Substitutions in a minibinder for a DUF1697 protein

The target is a DUF1697 domain-containing protein from Bacteroidota. Its binding site combines strands and helices with glycine-containing loops, and offers both side chains and backbone groups to a partner.

Target sequence: MYIAILRGINVSGHHLIKMESLRTSLQGIGLQEVETYIQSGNIVFQSEITDVNLLESRIMNVILQDFGYHVPCLVLHSDDLYVIVNQNPLLKDPHNKLSYFHVTFLSKAPEIKDLTPILDKKLPDEAAVLMGRTIYLYCPYGYGKTKLTNNFIEAKLKVSATTRNWKTLQVLLKMVSKNSEK

The starting design is a helical minibinder of 91 residues: GMSKEEVVAEFRSVWEQPRDDLLENAEEDPLKAIEKFKKFLMDALDKYEGVKRAREAREELAGFDVSGVKSAEEAVAAGSELRNRAIKILQ

Structure prediction before any mutation:
């Protein structure tokens, strides 16, 4: 099982894609058991192709072909999502509320490993932890108040960034687990 | 200073999480979900209070009454209206 995370579709009247049409386009390039969760481009699927870079390219190409948008795409194997969800370092503090957790997925491991330029902009009691290609965020004042946005992270780390709510990732993990029981 | 184009781009880039939160919670408690969404939008605009259009958009959203929302469908529609009003003013 694989997960695809799309960047910036169906936002503010921009890059409008109906989920039924998206599922059809993805099935048309040979992805199997395609499911979506809400309208943000959270996709679960099976594939005989195991190269995640190739999967990313094929998904981006069919979206460009069928909808006319250049939409960044990150693909993960379900095992990698499991690791991301279960190894979140912010879980070590039992006082942290899960509703304040966000995860930023990076298109590749950044060359810049010093997060000081990012951490200098956090609010008090916010947290940001980089592990490989993943930044774990804690936003106790709400995501609307944080300066640690996709655009800011991209500018500092020079890689594409896509963020999801913690609840969304837990739903995606359940979706890939349900399908693997077949 | 950020330009208005930069504020719009930034606003769009942070909208996904609040929208997903609204969609995920509107069935259980539609009024609470839309109130939280409205707060997220106003908080995001407050980051750019030095930009006149952001202050104007913030005032427009503050005046948009969501207290009559009773269903998930109403909550989602109000959320779309709040977002559309903010973007229209920012542009």
């Amino acid at each position: 099982m694989y997960i695809a995370i799309l960047r910036g579709i169906n936002v503010s009247g921009h890059h409008l894609i109906k989920m039924e049409s998206l599922r059809t386009s993805l099935q048309g390039i040979g992805l199997q058991e395609v499911e979506t969760y809400i309208q943000s481009g959270n996709i679960v699927f099976q594939s005989e192709i195991t190269d995640v870079n190739l999967l990313e390219s094929r998904i981006m190409n069919v979206i460009l072909q069928d909808f006319g948008y250049h939409v960044p795409c990150l693909v993960l194997h379900s095992d990698d999502l499991y690791v991301i969800v279960n190894q979140n370092p912010l879980l070590k503090d039992p006082h942290n509320k899960l509703s304040y957790f966000h995860v930023t997925f990076l298109s590749k491991a950044p060359e810049i490993k010093d997060l000081t330029p990012i951490l200098d902009k956090k609010l008090p009691d916010e947290a940001a932890v980089l592990m490989g290609r993943t930044i774990y965020l804690y936003c106790p004042y709400g995501y609307g108040k944080t300066k640690l946005t996709n655009n800011f992270i991209e500018a500092k780390l020079k890689v594409s960034a896509t963020t999801r709510n913690w609840k969304t990732l837990q739903v995606l993990l359940k979706m890939v687990s349900k399908n693997s029981e077949k | 200073g950020m330009s208005k184009e930069e504020v719009v781009a930034e606003f769009r880039s942070v909208w996904e999480q609040p929208r997903d939160d609204l969609l995920e919670n509107a069935e259980e408690d539609p009024l609470k979900a839309i109130e939280k969404f409205k707060k997220f939008l106003m908080d995001a605009l407050d980051k750019y209070e030095g930009v006149k259009r952001a202050r104007e958009a913030r005032e427009e959203l503050a005046g948009f009454d969501v207290s009559g929302v009773k269903s998930a469908e109403e909550a989602v529609a109000a959320g779309s209206e709040l977002r559309n009003r903010a973007i229209k003013i920012l542009q």

All structures here are modeled, and every verdict on binding is a prediction drawn from those models rather than a measurement. Each mutant is compared with the template, meaning the best design so far. Residues belong to the binder unless identified as the target's.

1. K47R is strongly disfavored by the calculation. Lys47, in helix 2, hydrogen-bonds to the backbone of target Gly144 and Thr146 and rests against target Lys145, whereas the arginine mutant cannot be placed reliably. This loop probably accommodates a compact ammonium group better than a broad, flat guanidinium group, despite their equal charge.

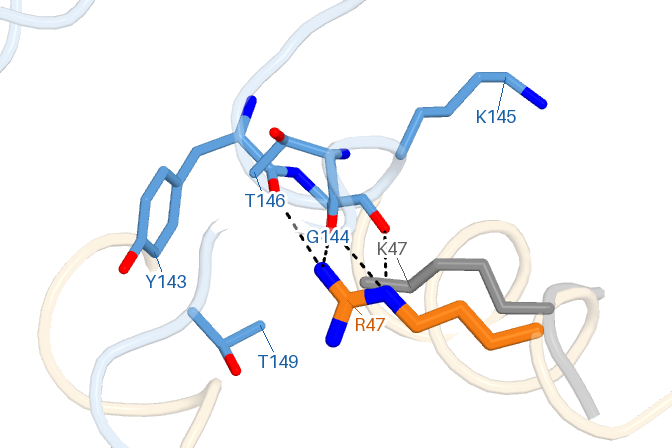
K47R near target Gly144, Lys145 and Thr146, with the old side chain in gray, the new one in orange and target residues in blue. These views use one predicted model apiece and draw its polar contacts as dashes; only those that persist from model to model count as bonds in the text.

2. R12T+Q17V is predicted to stabilize the complex. In helix 1, Val17 keeps glutamine's contacts with target Tyr143 and Thr163, and its backbone still bonds to target Asn165. Position 12 trades contact with target Ser12 for a light touch on target Val11, while nearby hydrogen bonds rearrange. A small nonpolar side chain plausibly suits the tyrosine ring, although the two substitutions cannot be credited separately. This mutant becomes the template.

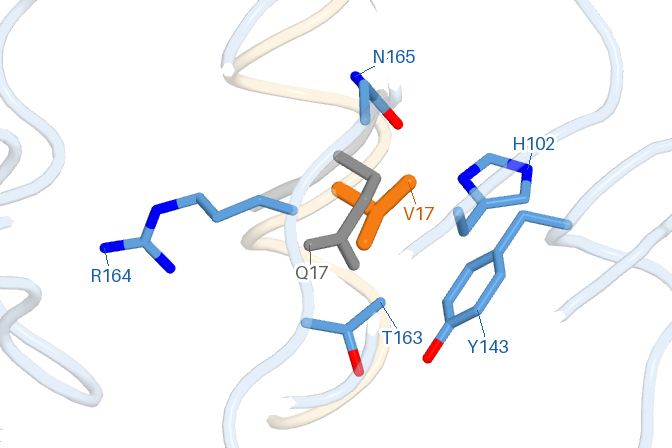
Q17V beside target Tyr143, Thr163 and Asn165.

3. D20V+N25D is expected to be a much weaker binder. In the template, Asp20 lies against target Ile38 and hydrogen-bonds to target Ser40, while Asn25 bonds to target Lys167. The mutant yields no dependable bound structure. Valine's inability to form the serine bond is one possible cause, but Asp25 may also contribute.

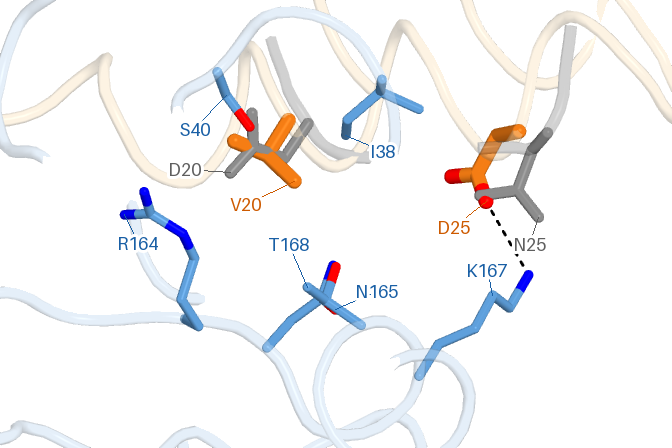
D20V+N25D with target Ile38, Ser40 and Lys167.

4. F40E is favored by the calculation. Phe40, in helix 2, only skims the target from Gly142 to Gly144. Glu40 sits against target Gly142 and hydrogen-bonds to the backbone of target Tyr143 and Gly144. Backbone amides near the start of a helix are good partners for a carboxylate, which may explain its advantage over an aromatic ring. The substitution is carried forward.

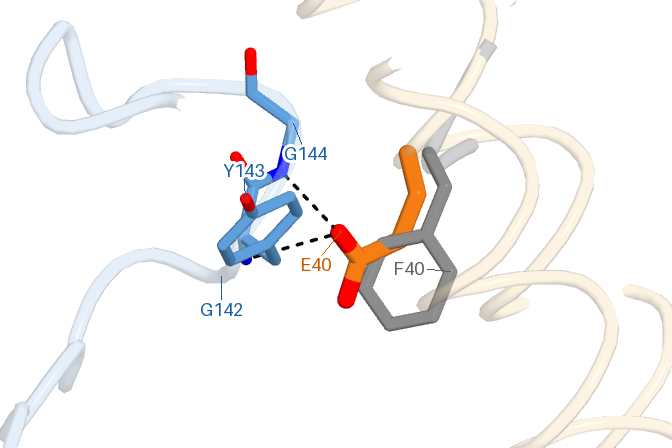
F40E alongside target Gly142, Tyr143 and Gly144.

5. K47Y is predicted to destabilize the complex greatly. It removes the lysine that bonds to the backbone of target Gly144 and Thr146, and the binder's placement becomes uncertain. Together with the arginine result, this suggests that the loop needs lysine's particular combination of shape and charge.

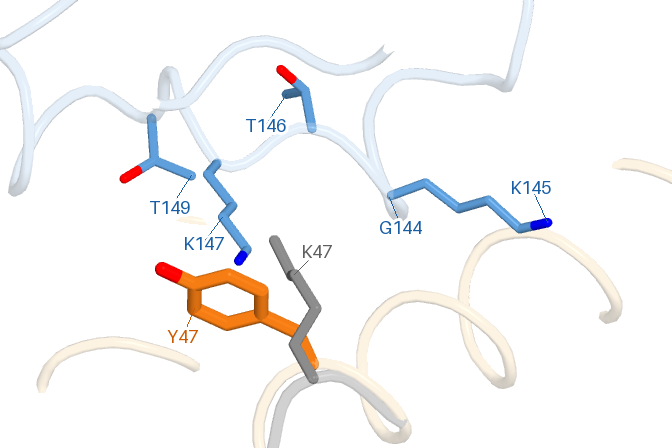
K47Y laid onto the template's pose, near target Gly144, Lys145 and Thr146.

6. For D20R+D43S, much weaker binding is expected. Asp20 meets target Ile38 and Ser40 in the template, and Asp43 meets target Gly144 and Lys145, but no reliable complex emerges for the mutant. Arginine may be too long for position 20, and Ser43 removes a negative charge beside a target lysine. Either could be responsible.

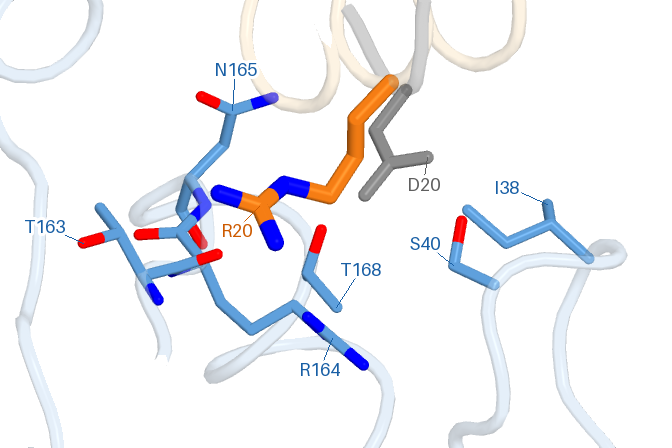
D20R superimposed on the template's pose, among target Ile38, Ser40 and Arg164.

7. E16Y+N25E is heavily disfavored by the calculation. Glu16 hydrogen-bonds to the backbone of target Gly8 and touches target Val11, while Asn25 now only brushes target Lys167. The mutant's contacts cannot be assigned with confidence. A bulky ring may fit poorly against the loop, though the effect of Glu25 is not separated from it.

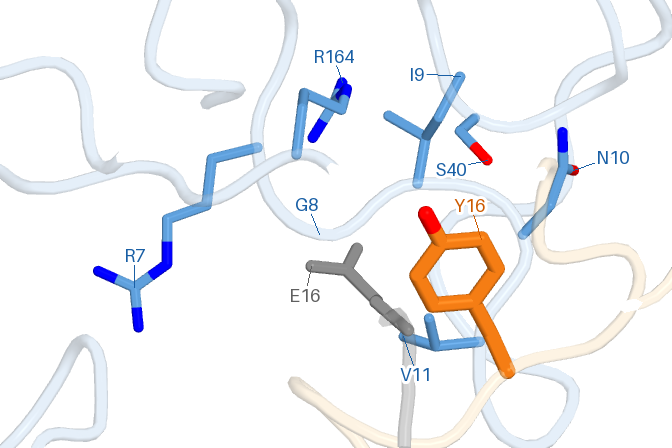
E16Y laid onto the template's pose, beside the target segment from Arg7 to Val11.

8. E10D+W15A is expected to be a stronger binder. Glu10 bonds to target Thr149 and Asn151, and the shorter Asp10 retains only the threonine bond. Ala15 gives up tryptophan's contact with target Val11. Meanwhile, Ser13 gains hydrogen bonds to target Arg7 and Asn150, so the smaller side chains may let helix 1 settle more favorably. Both substitutions enter the template.

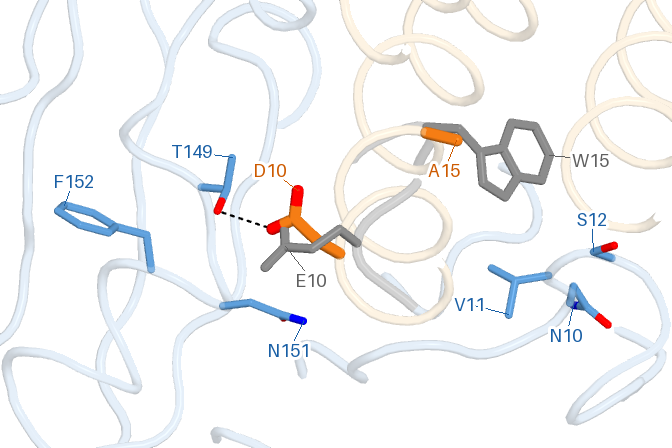
E10D+W15A with target Val11, Thr149 and Asn151.

9. D20L+K47G is predicted to destabilize the complex severely. Leucine cannot reproduce the bond from Asp20 to target Ser40, and glycine has no side chain to reach the backbone of target Gly144 and Thr146. No trustworthy binding mode remains. Given the single mutants at position 47, losing lysine could be sufficient, so this says little about Leu20.

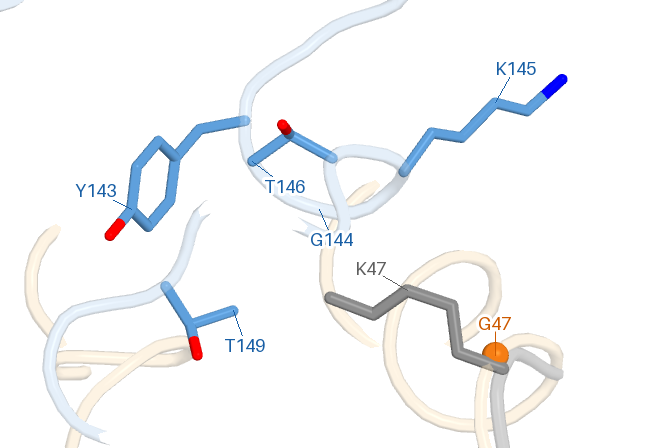
K47G superimposed on the template's pose, facing target Gly144, Lys145 and Thr146.

10. D10E+R83K leaves predicted binding essentially unchanged. Glu10 recovers the bond to target Asn151, and Lys83, in helix 4, rests on target Ser12, which arginine only grazed. However, the bonds from Ser13 to target Asn150 and from Asn84 to target Ser12 disappear. Gains and losses may cancel, and the template is retained.

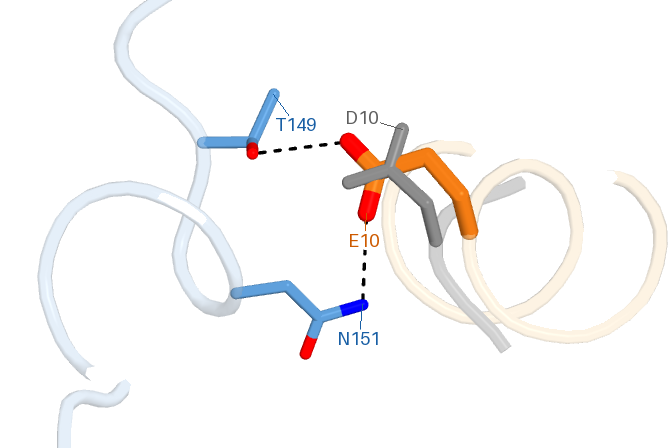
D10E next to target Thr149 and Asn151.

11. R83I is neutral in the calculation. Isoleucine replaces arginine's glancing contacts with closer packing against target Val11 and Ser12. Since this brings no clear advantage, the position appears tolerant of both charged and nonpolar side chains. The template keeps Arg83.

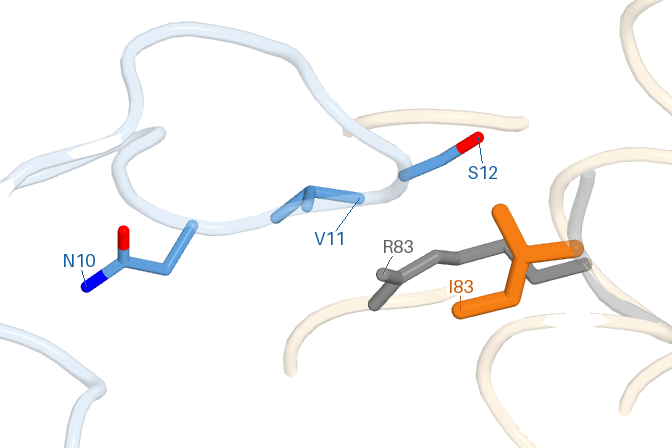
R83I beside target Asn10, Val11 and Ser12.

12. R19E+A44M is expected to be a weaker binder. Arg19 hydrogen-bonds to the backbone of target Asn10, whereas Glu19 scarcely reaches target Gln39. Met44 preserves alanine's contact with target Gly144 and adds a bond between their backbones. The cost could come from placing another acid near Glu16 and Asp20, or from methionine's bulk, as neighboring Lys47 loses its packing against that glycine.

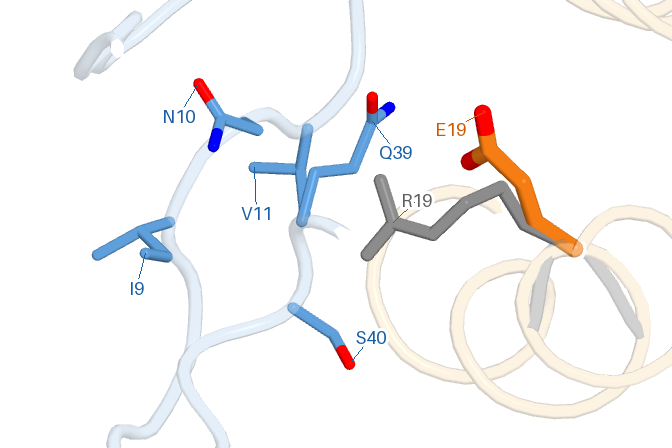
R19E near target Asn10, Gln39 and Ser40.

13. With D43Y+K47Y, a large destabilization of the complex is predicted. Asp43 and Lys47 both contact target Lys145 in the template, and Lys47 supplies its backbone bonds on either side. With two tyrosines, the model finds no convincing arrangement. This agrees with K47Y alone and leaves the effect of Tyr43 unknown.

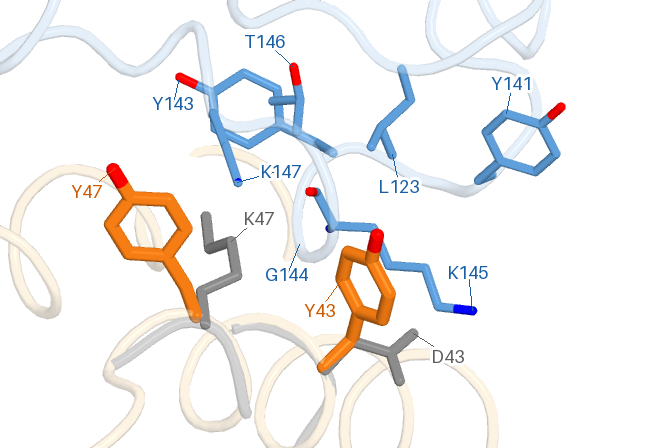
D43Y+K47Y laid onto the template's pose, along the target segment from Tyr143 to Lys147.

14. E24Q is expected to bind about as well as the template. Like glutamate, Gln24 hydrogen-bonds to target Tyr37 and Thr168 and lies against target Lys167. It also gains a bond to target Asn165 as Val17 loses one. Hydrogen bonding thus seems more important here than negative charge. Glu24 stays.

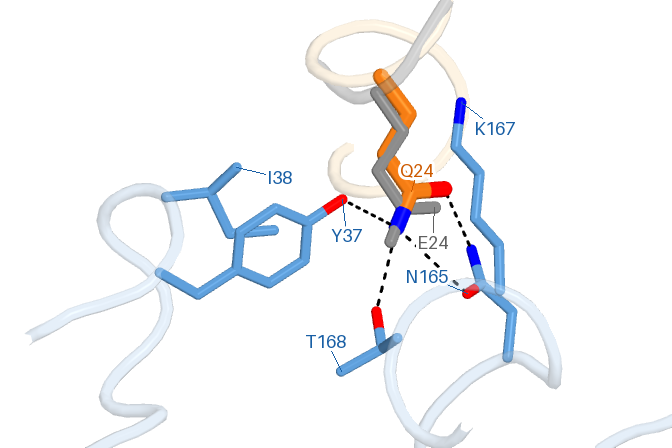
E24Q among target Tyr37, Asn165, Lys167 and Thr168.

15. P18L+R83I is favored by the calculation. Pro18 makes only marginal contact with target Tyr143, while Leu18 nestles against target Tyr143 and Gly144. Ile83 meets target Ser12. Because R83I alone was neutral on the same template, leucine probably supplies the gain, by adding nonpolar contact and perhaps by restoring the backbone amide hydrogen that proline denies a helix. Both substitutions are carried forward.

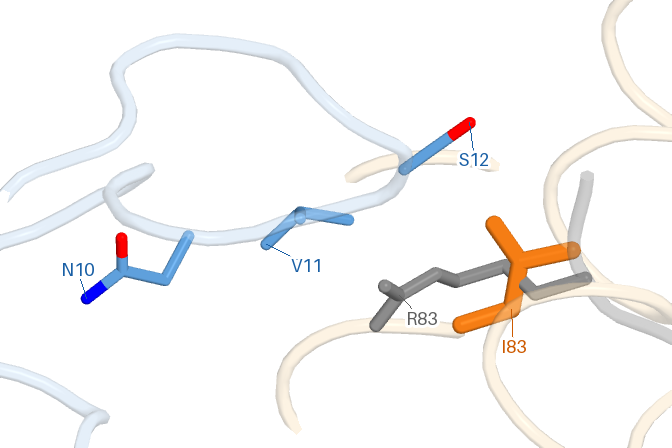
R83I with the target loop residues Asn10, Val11 and Ser12.

16. R19G+N84S has little effect on the predicted stability of the complex. The bonds from Arg19 to the backbone of target Asn10 and from Asn84 to target Ser12 are lost. Glu16 forms a new bond to that serine, which may compensate. Arg19 therefore seems dispensable here, suggesting that its removal alone does not explain mutant 12. The template is unchanged.

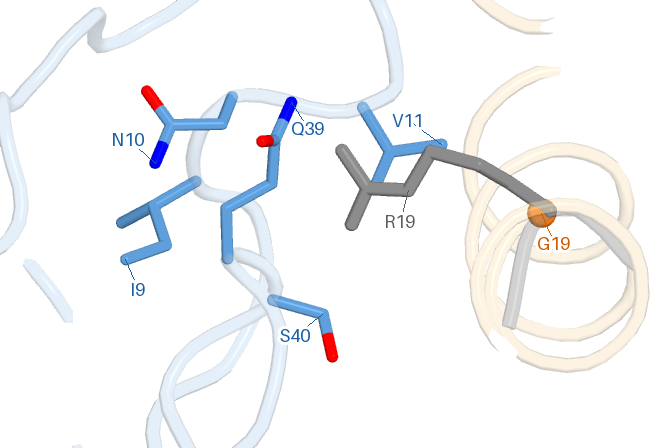
R19G near target Asn10, Val11 and Gln39.

17. V17T is neither favored nor disfavored by the calculation. Threonine has nearly the same branched shape as valine and contacts the same target residues, Tyr143 and Thr163. Size and shape may therefore matter more here than a wholly nonpolar surface. Val17 is retained.

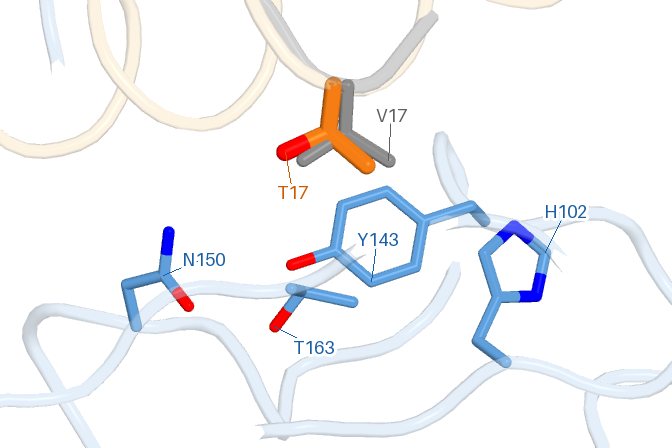
V17T beside target Tyr143 and Thr163.

The best design overall is mutant 15, which carries E10D+R12T+W15A+Q17V+P18L+F40E+R83I. Its interface is modeled with confidence, and it is expected to be a far stronger binder than the starting design.

Final sequence: GMSKEEVVADFTSVAEVLRDDLLENAEEDPLKAIEKFKKELMDALDKYEGVKRAREAREELAGFDVSGVKSAEEAVAAGSELINRAIKILQ

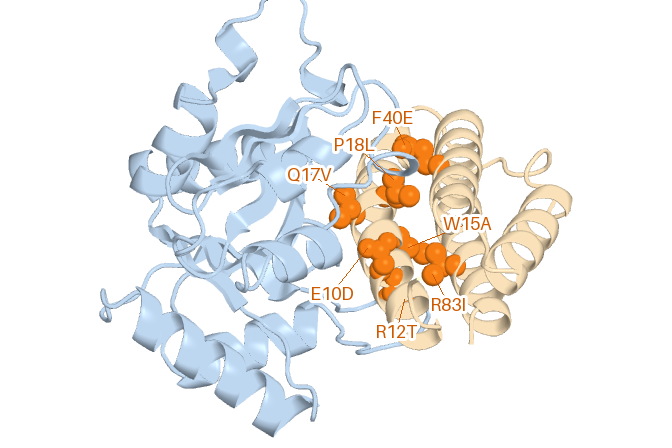
The final complex, with the target in pale blue, the binder in pale orange and side chains that differ from the start as orange spheres.

The predictions favor a binder that engages the target backbone from Tyr143 to Thr146 with two side chains of helix 2, glutamate at position 40 and lysine at 47. On helix 1, they favor leucine at 18 and a compact branched residue, valine or threonine, at 17, both lying against target Tyr143.

Polar groups carry much of the remaining interface. An acid at position 10 meets target Thr149, Ser13 meets target Asn150, and glutamate or glutamine at 24 meets target Tyr37 and Thr168. Glu16 and Asp20, which bond to target Gly8 and Ser40 respectively, are best preserved, although the evidence comes only from double mutants. Positions 12 and 15 can be small, and 83 accepts varied chemistry. The calculations argue most clearly against replacing Lys47, even with arginine. They also discourage proline at 18, phenylalanine at 40, and the combination of glutamate at 19 with methionine at 44.